# A minibinder at the surface of an archaeal ArsR family regulator

## The starting design and its pose

The starting design was a 64-residue, three-helix minibinder set against an ArsR family transcriptional regulator from a Thermoplasmatota archaeon. The target sequence may represent a single domain of that protein. All structures and binding outcomes described here were computed rather than measured, and they may be mistaken.

Target sequence: MSRVKVIKDVTELVPILRAVSTNVKKEVYTDLAEGWQTEDDIEEKYGDEGKKTLKIFDKMDLVETRWQHTGRETQKAYHTYYSDVHIDASVPIKEISDVLFAAMMDEDEFEELEEQILESVKEGDTFANDISKKIGYSGITLEGLVKRSIKLKYKGHRIEEIKEGR

Starting binder sequence: SRERIFELLRELKNSDNPIPALKKLIEEFKKLAEEEEDEEEKSMIEEVVKVLKQFYKQQIEKSQ

Binder helix 1 lay against the target helix bearing Asp98, Leu100, Phe101 and Met104, and binder helix 2 rested on target Ile93. Helix 3 made the longest run of contacts, from the region of target Leu17, Val20 and Lys26 to the strand and loop spanning target Val85 to Val91.

Each mutant was made from the best design available at that point, called the baseline, and compared with it.

## The two ends of the binder

Q58H appeared inconsequential for predicted binding. Binder Gln58, late in helix 3, had hydrogen-bonded to the backbone of target Ile87 and packed against Ala89. His58 lost the bond but lay against both Ala89 and Ser90, and binder Phe55 also reached Ala89. The bond therefore seemed dispensable, or was offset by the new packing.

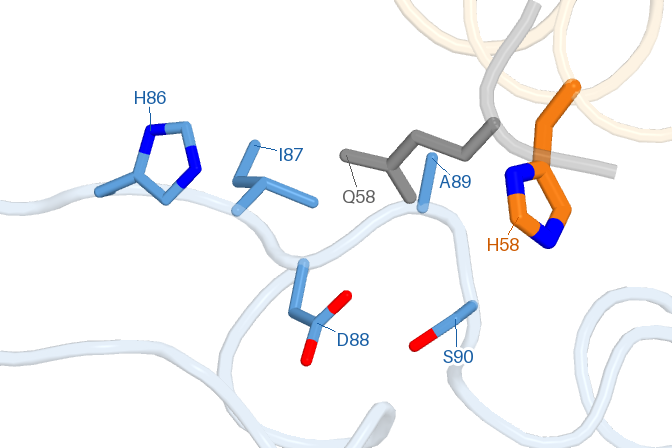
Q58H beside target Ile87, Ala89 and Ser90, with the old side chain in gray, the new one in orange and target residues in blue. Here and below, any dashes link polar atoms that lie close in one sampled model; the text goes by what most predictions agree on, which may be fewer bonds.

The R2M mutant was predicted to be a weaker binder than the baseline. Binder Arg2, in the loop preceding helix 1, had formed a hydrogen bond with the backbone of target Met104. Methionine offers similar length without a donor group, and the mutant could not be placed on the target with confidence.

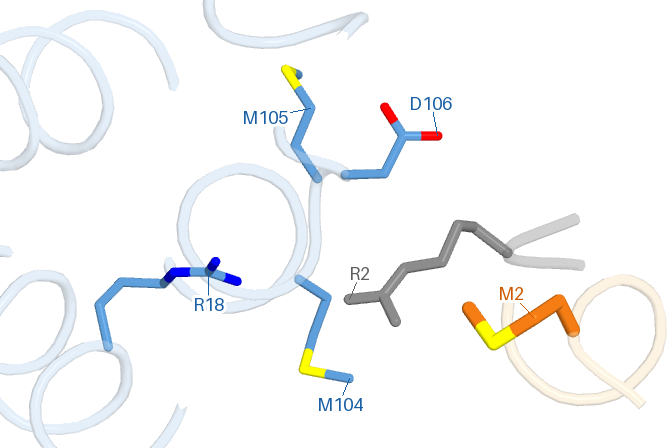
R2M laid onto the earlier design's pose, near target Arg18, Met104, Met105 and Asp106.

With R2V introduced, the predicted affinity fell. Valine is short and nonpolar, and could not reproduce the arginine's bond to the target backbone. No reliable pose emerged, so its own contacts could not be assessed.

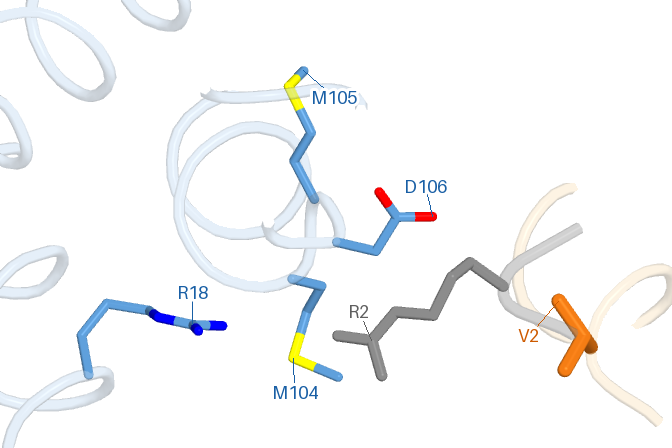
R2V superimposed on the earlier pose, with target Met104 and its neighbors.

Modelled binding was reduced after R2I, and the pose was again uncertain. Three hydrophobic side chains of different shapes had thus fared poorly in place of Arg2. This suggested that the position depended on the arginine's hydrogen bond or its positive charge, although these mutants could not distinguish the two.

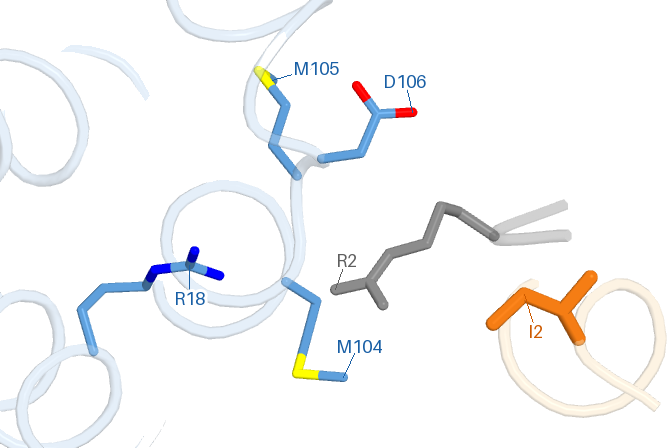
R2I placed on the earlier pose, alongside target Arg18 and Met104 to Asp106.

## Helix 3 along the target

With E40R, the binder was expected to grip the target about as well as before. Binder Glu40, near the start of helix 3, had lain against target Ser21 and Thr22, and Arg40 did the same. Farther along, binder Phe55 picked up target Ile87. Tolerance of a charge reversal implied that charge mattered little at this edge of the interface.

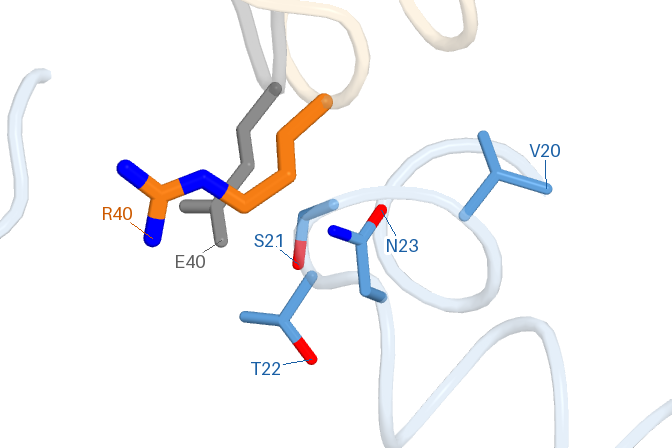
E40R next to target Val20, Ser21, Thr22 and Asn23.

For E47D, the prediction was essentially no change in binding. Binder Glu47 had packed against target Val20, whereas Asp47, one carbon shorter, only grazed Leu17, Val20 and Lys26. A new hydrogen bond between binder Gln54 and target His86 may have compensated for the looser fit.

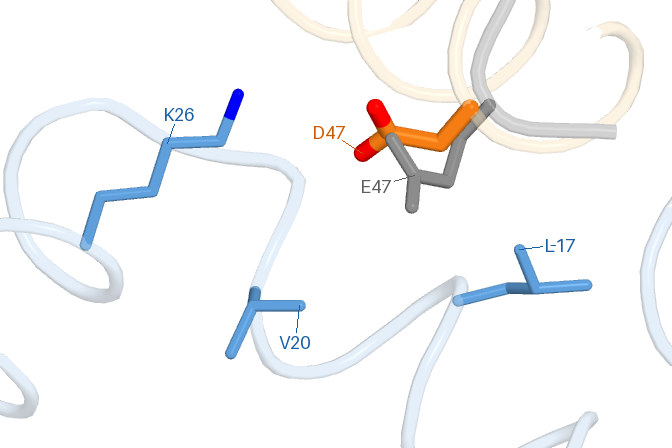
E47D facing target Leu17, Val20 and Lys26.

Q58W appeared detrimental to predicted binding. Trp58 kept the packing on target Ala89 and bonded to its backbone instead of that of Ile87, while binder Glu47 gained a salt bridge with target Lys26. These contacts did not account for the decline, since histidine had lost the same Ile87 bond without penalty. The larger indole ring may have fitted less easily beside the loop.

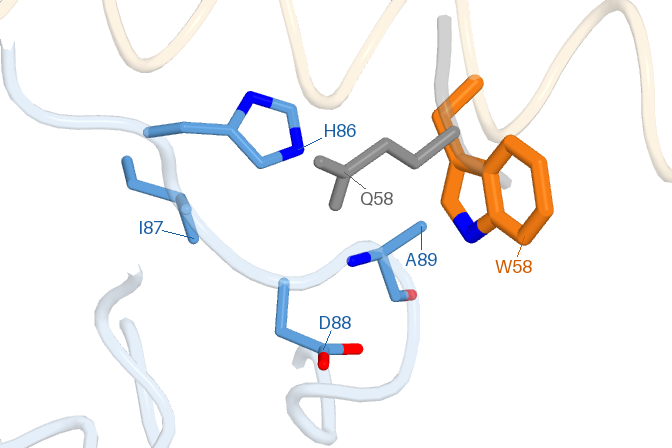
Q58W beside target His86, Ile87, Asp88 and Ala89.

The E40Y mutant was comparable to the baseline in the predictions. Tyr40 left target Ser21 and Thr22 to lie against Lys26, and binder Glu47 lost its hold on target Val20. With acidic, basic and aromatic residues performing alike, position 40 seemed permissive.

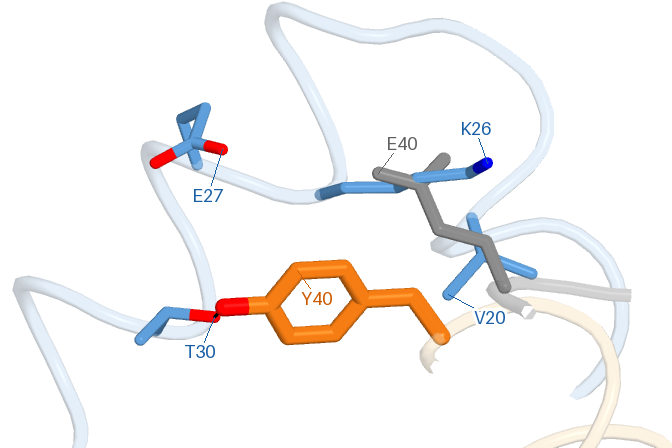
E40Y with the old binder laid onto the new pose, showing target Val20, Lys26, Glu27 and Thr30.

With L52R introduced, the computed affinity fell sharply. Binder Leu52, midway along helix 3, had made only glancing contact with target Ile96 and Leu100, yet the mutant had no dependable pose. A charged side chain was probably hard to accommodate facing these nonpolar residues, and it may also have disturbed the packing of the binder's own helices.

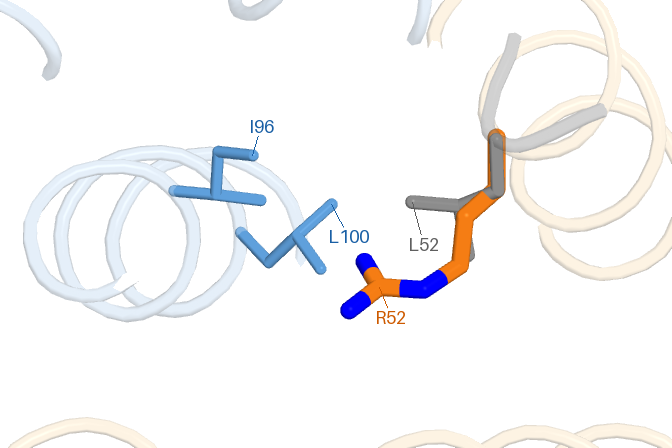
L52R opposite target Ile96 and Leu100.

Predicted binding was about unchanged after F55Q. Binder Phe55 had covered target Val91, Ile93 and Ile96. Gln55 kept the latter two and exchanged Val91 for Ile87, suggesting that this hydrophobic patch did not require an aromatic ring.

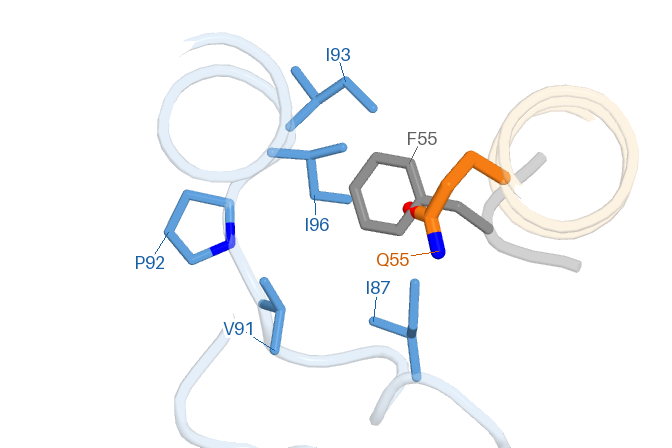
F55Q among target Ile87, Val91, Ile93 and Ile96.

With S43D, the modelled grip on the target stayed much the same. Binder Ser43 had hydrogen-bonded to target Lys26 and to the backbone of Val20. Asp43 replaced these interactions with a salt bridge to Lys26, apparently an even trade between two ways of engaging the lysine.

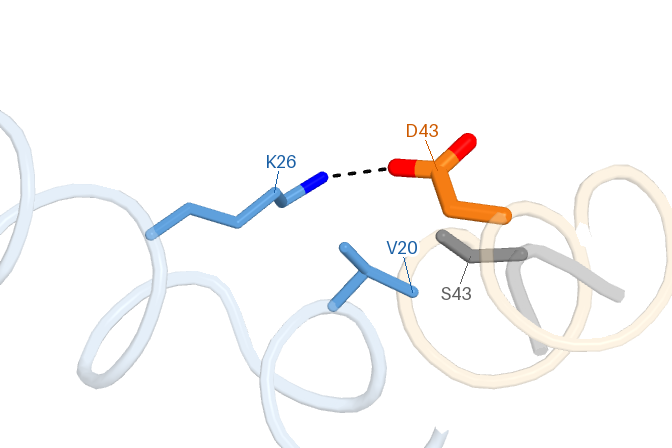
S43D near target Val20 and Lys26.

The computed change in binding for F55K was negligible. Like the phenylalanine, Lys55 packed against target Ile93 and Ile96, and it also hydrogen-bonded to the backbones of Ala89 and Val91. Lysine and glutamine both carry a polar tip on a hydrocarbon stem, which may explain how either could serve where nonpolar side chains border a loop. None of the edits to this point was carried forward.

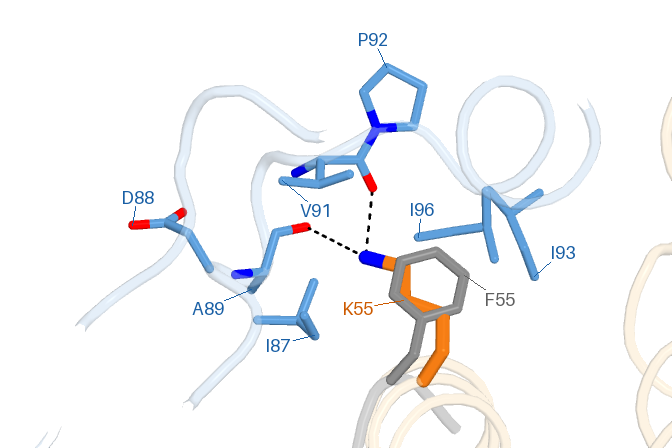
F55K with target Ala89, Val91, Ile93 and Ile96.

## Helix 1 near target Met104

I5D appeared beneficial to predicted binding. Binder Ile5 had made no consistent contact with the target, whereas Asp5 lay against Met104, and binder Val48 now reached Met104 as well. Aspartate is not an obvious partner for methionine, so the gain may have come from a small change in how the binder seated. Acidic residues also tend to stabilize the first turn of a helix. This mutant became the baseline.

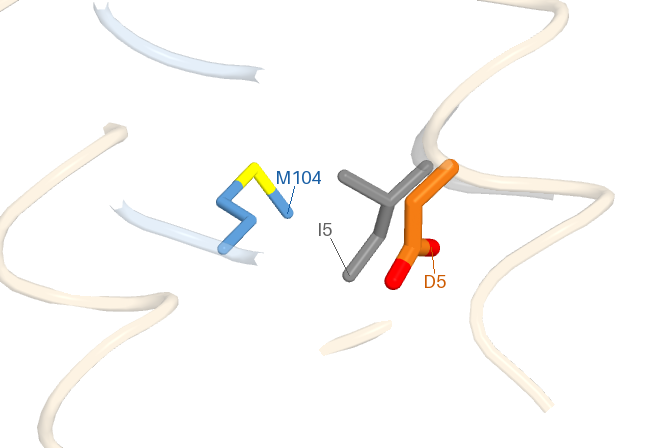
I5D beside target Met104.

## The middle of helix 3

The Q54I mutant was predicted to be a stronger binder than the baseline. In that baseline, binder Gln54 had packed against target Ile87, which Ile54 only brushed. Binder Met44 gained target Leu17, and binder Leu52 settled onto target Leu100. Meanwhile, binder Val51 lost target Leu13 and Ile87, and a salt bridge from binder Glu41 to target Arg18 disappeared.

The contacts at position 54 did not explain the improvement, which may instead have reflected a shift of helix 3 toward Leu17 and Leu100. Q54I was retained alongside I5D.

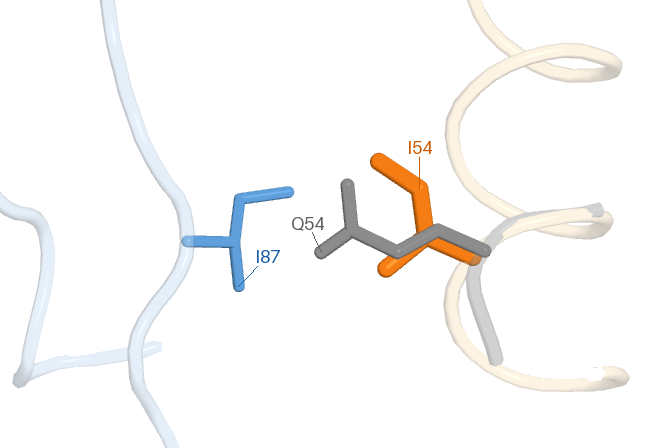
Q54I next to target Ile87.

With M44F+V48I introduced, the predicted affinity rose markedly. Binder Met44 had contacted target Leu17, Arg18, Ser21 and Met104, and Phe44 kept this set except for trading Arg18 for Val20. Ile48 retained the valine's contacts with target Leu100 and Met104 and added Leu17. In helix 1, binder Phe6 gained target Met105 and binder Leu12 gained Ile93 and Ser97. Contacts from binder Ser43 to target Ser21 and from binder Phe55 to target Leu13 were lost.

The larger nonpolar side chains, one helical turn apart, plausibly filled the hydrophobic surface between the two target helices more completely. Neither edit was tested alone, so the gain could not be divided between them. Both entered the baseline.

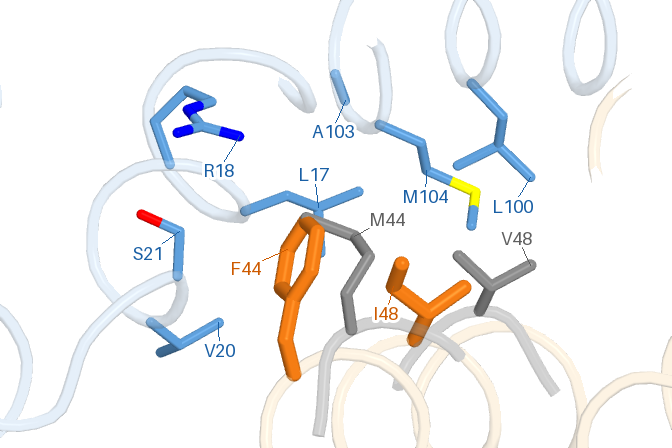
M44F+V48I against target Leu17, Val20, Ser21, Leu100 and Met104.

After E47D was made in this newer baseline, predicted binding was greatly reduced. Binder Glu47 now both packed against target Val20 and formed a salt bridge with Lys26. Asp47 lost the bridge and merely skimmed Leu17 and Val20. Binder Phe44 moved from target Val20 to Arg18, and binder Leu12 and Val51 lost target Ser97 and Ile87, respectively. New contacts from binder Phe55 to target Leu13 and from binder Gln58 to the target Ala89 backbone evidently did not compensate.

The same edit had been neutral in the starting design, where Glu47 had no salt bridge to lose. The extra reach of glutamate therefore seemed to matter once the binder sat in a way that could use it. Glu47 was kept.

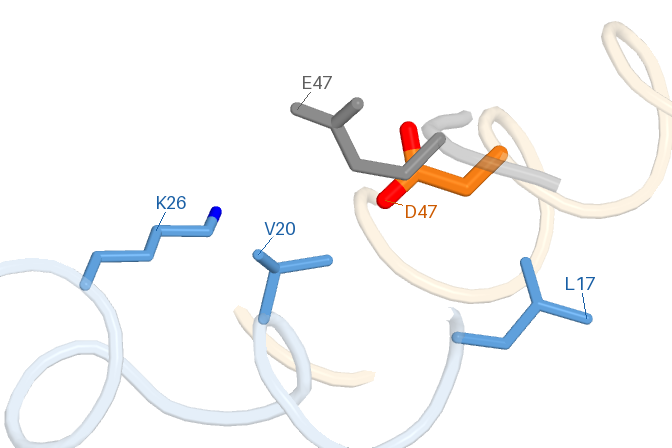
E47D in the newer baseline, with target Leu17, Val20 and Lys26.

With I54V, the binder was predicted to hold the target about equally well. Binder Ile54 had by now come to rest against target His86, and Val54 preserved that contact. The additional carbon of isoleucine apparently contributed little, and the baseline remained unchanged.

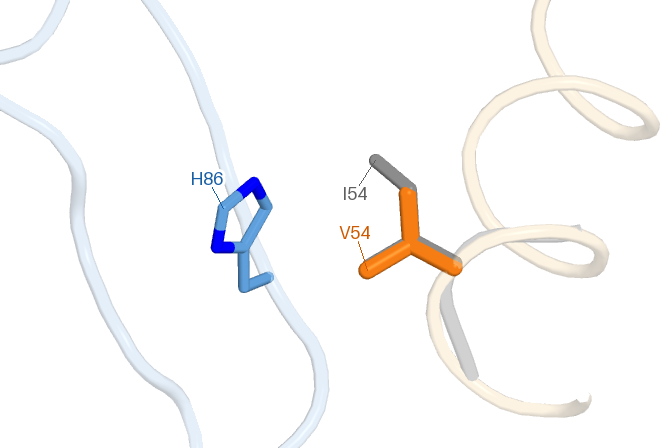
I54V against target His86.

## Helix 2 near target Leu100

For L25Y, the predicted change was a large decrease in binding. Binder Leu25 had only lightly touched target Leu100, and Tyr25 made no lasting target contact. Binder Leu12 lost target Ser97, binder Val51 lost Ile87, and binder Ile54 slid from His86 to Ile87. Binder Phe55 gained target Leu13, and binder Gln58 bonded to the Ile87 backbone. Changes so far from the edit suggested that the bulkier ring had altered the packing of the helical bundle. The edit was not adopted.

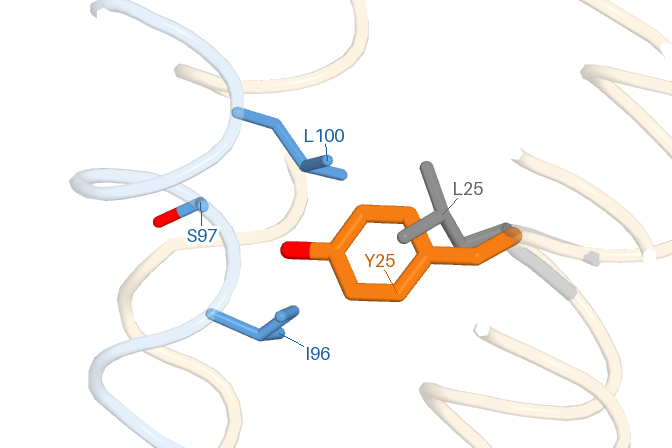
L25Y near target Ile96, Ser97 and Leu100.

## The resulting interface

The best design overall carried I5D+M44F+V48I+Q54I. It was predicted to bind far better than the starting design, and its interface was modelled with confidence.

Final binder sequence: SRERDFELLRELKNSDNPIPALKKLIEEFKKLAEEEEDEEEKSFIEEIVKVLKIFYKQQIEKSQ

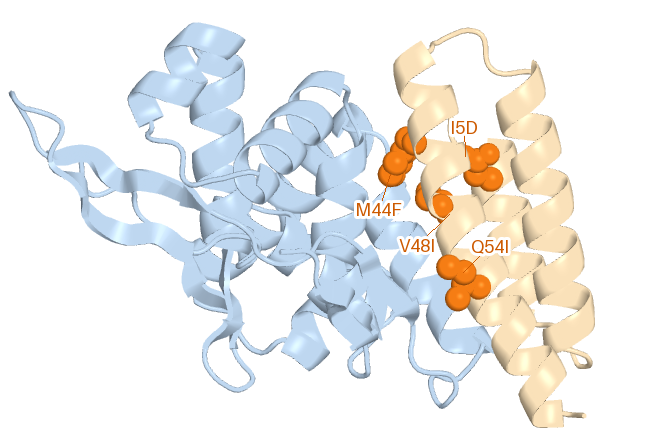
The whole final complex, with the target in pale blue, the binder in pale orange and the side chains that differ from the start as orange spheres.

The predictions favored close nonpolar coverage of target Leu17, Val20, Leu100 and Met104, supplied by binder Phe44 and Ile48 as a pair, with Leu52 beside them. Binder Phe6 and Leu9 extended that coverage over target Phe101, while Leu12, Pro18 and Leu22 covered target Ile93, although these positions were never varied.

Around this center, the predictions favored arginine at binder position 2 for the backbone of target Met104, aspartate over isoleucine at position 5, and glutamate at position 47, long enough to reach target Lys26. Isoleucine or valine suited position 54 beside target His86. Binder positions 40, 43 and 55 accepted the substitutions tried, but only the starting design was tested there, and E47D showed that such tolerance could vanish as the interface changed.

The predictions disfavored hydrophobic replacements for binder Arg2, tryptophan at position 58, and a shorter acid at position 47 once its salt bridge had formed. They also argued strongly against arginine at position 52 and tyrosine at position 25, where leucine was preferred even when it made little direct contact with the target.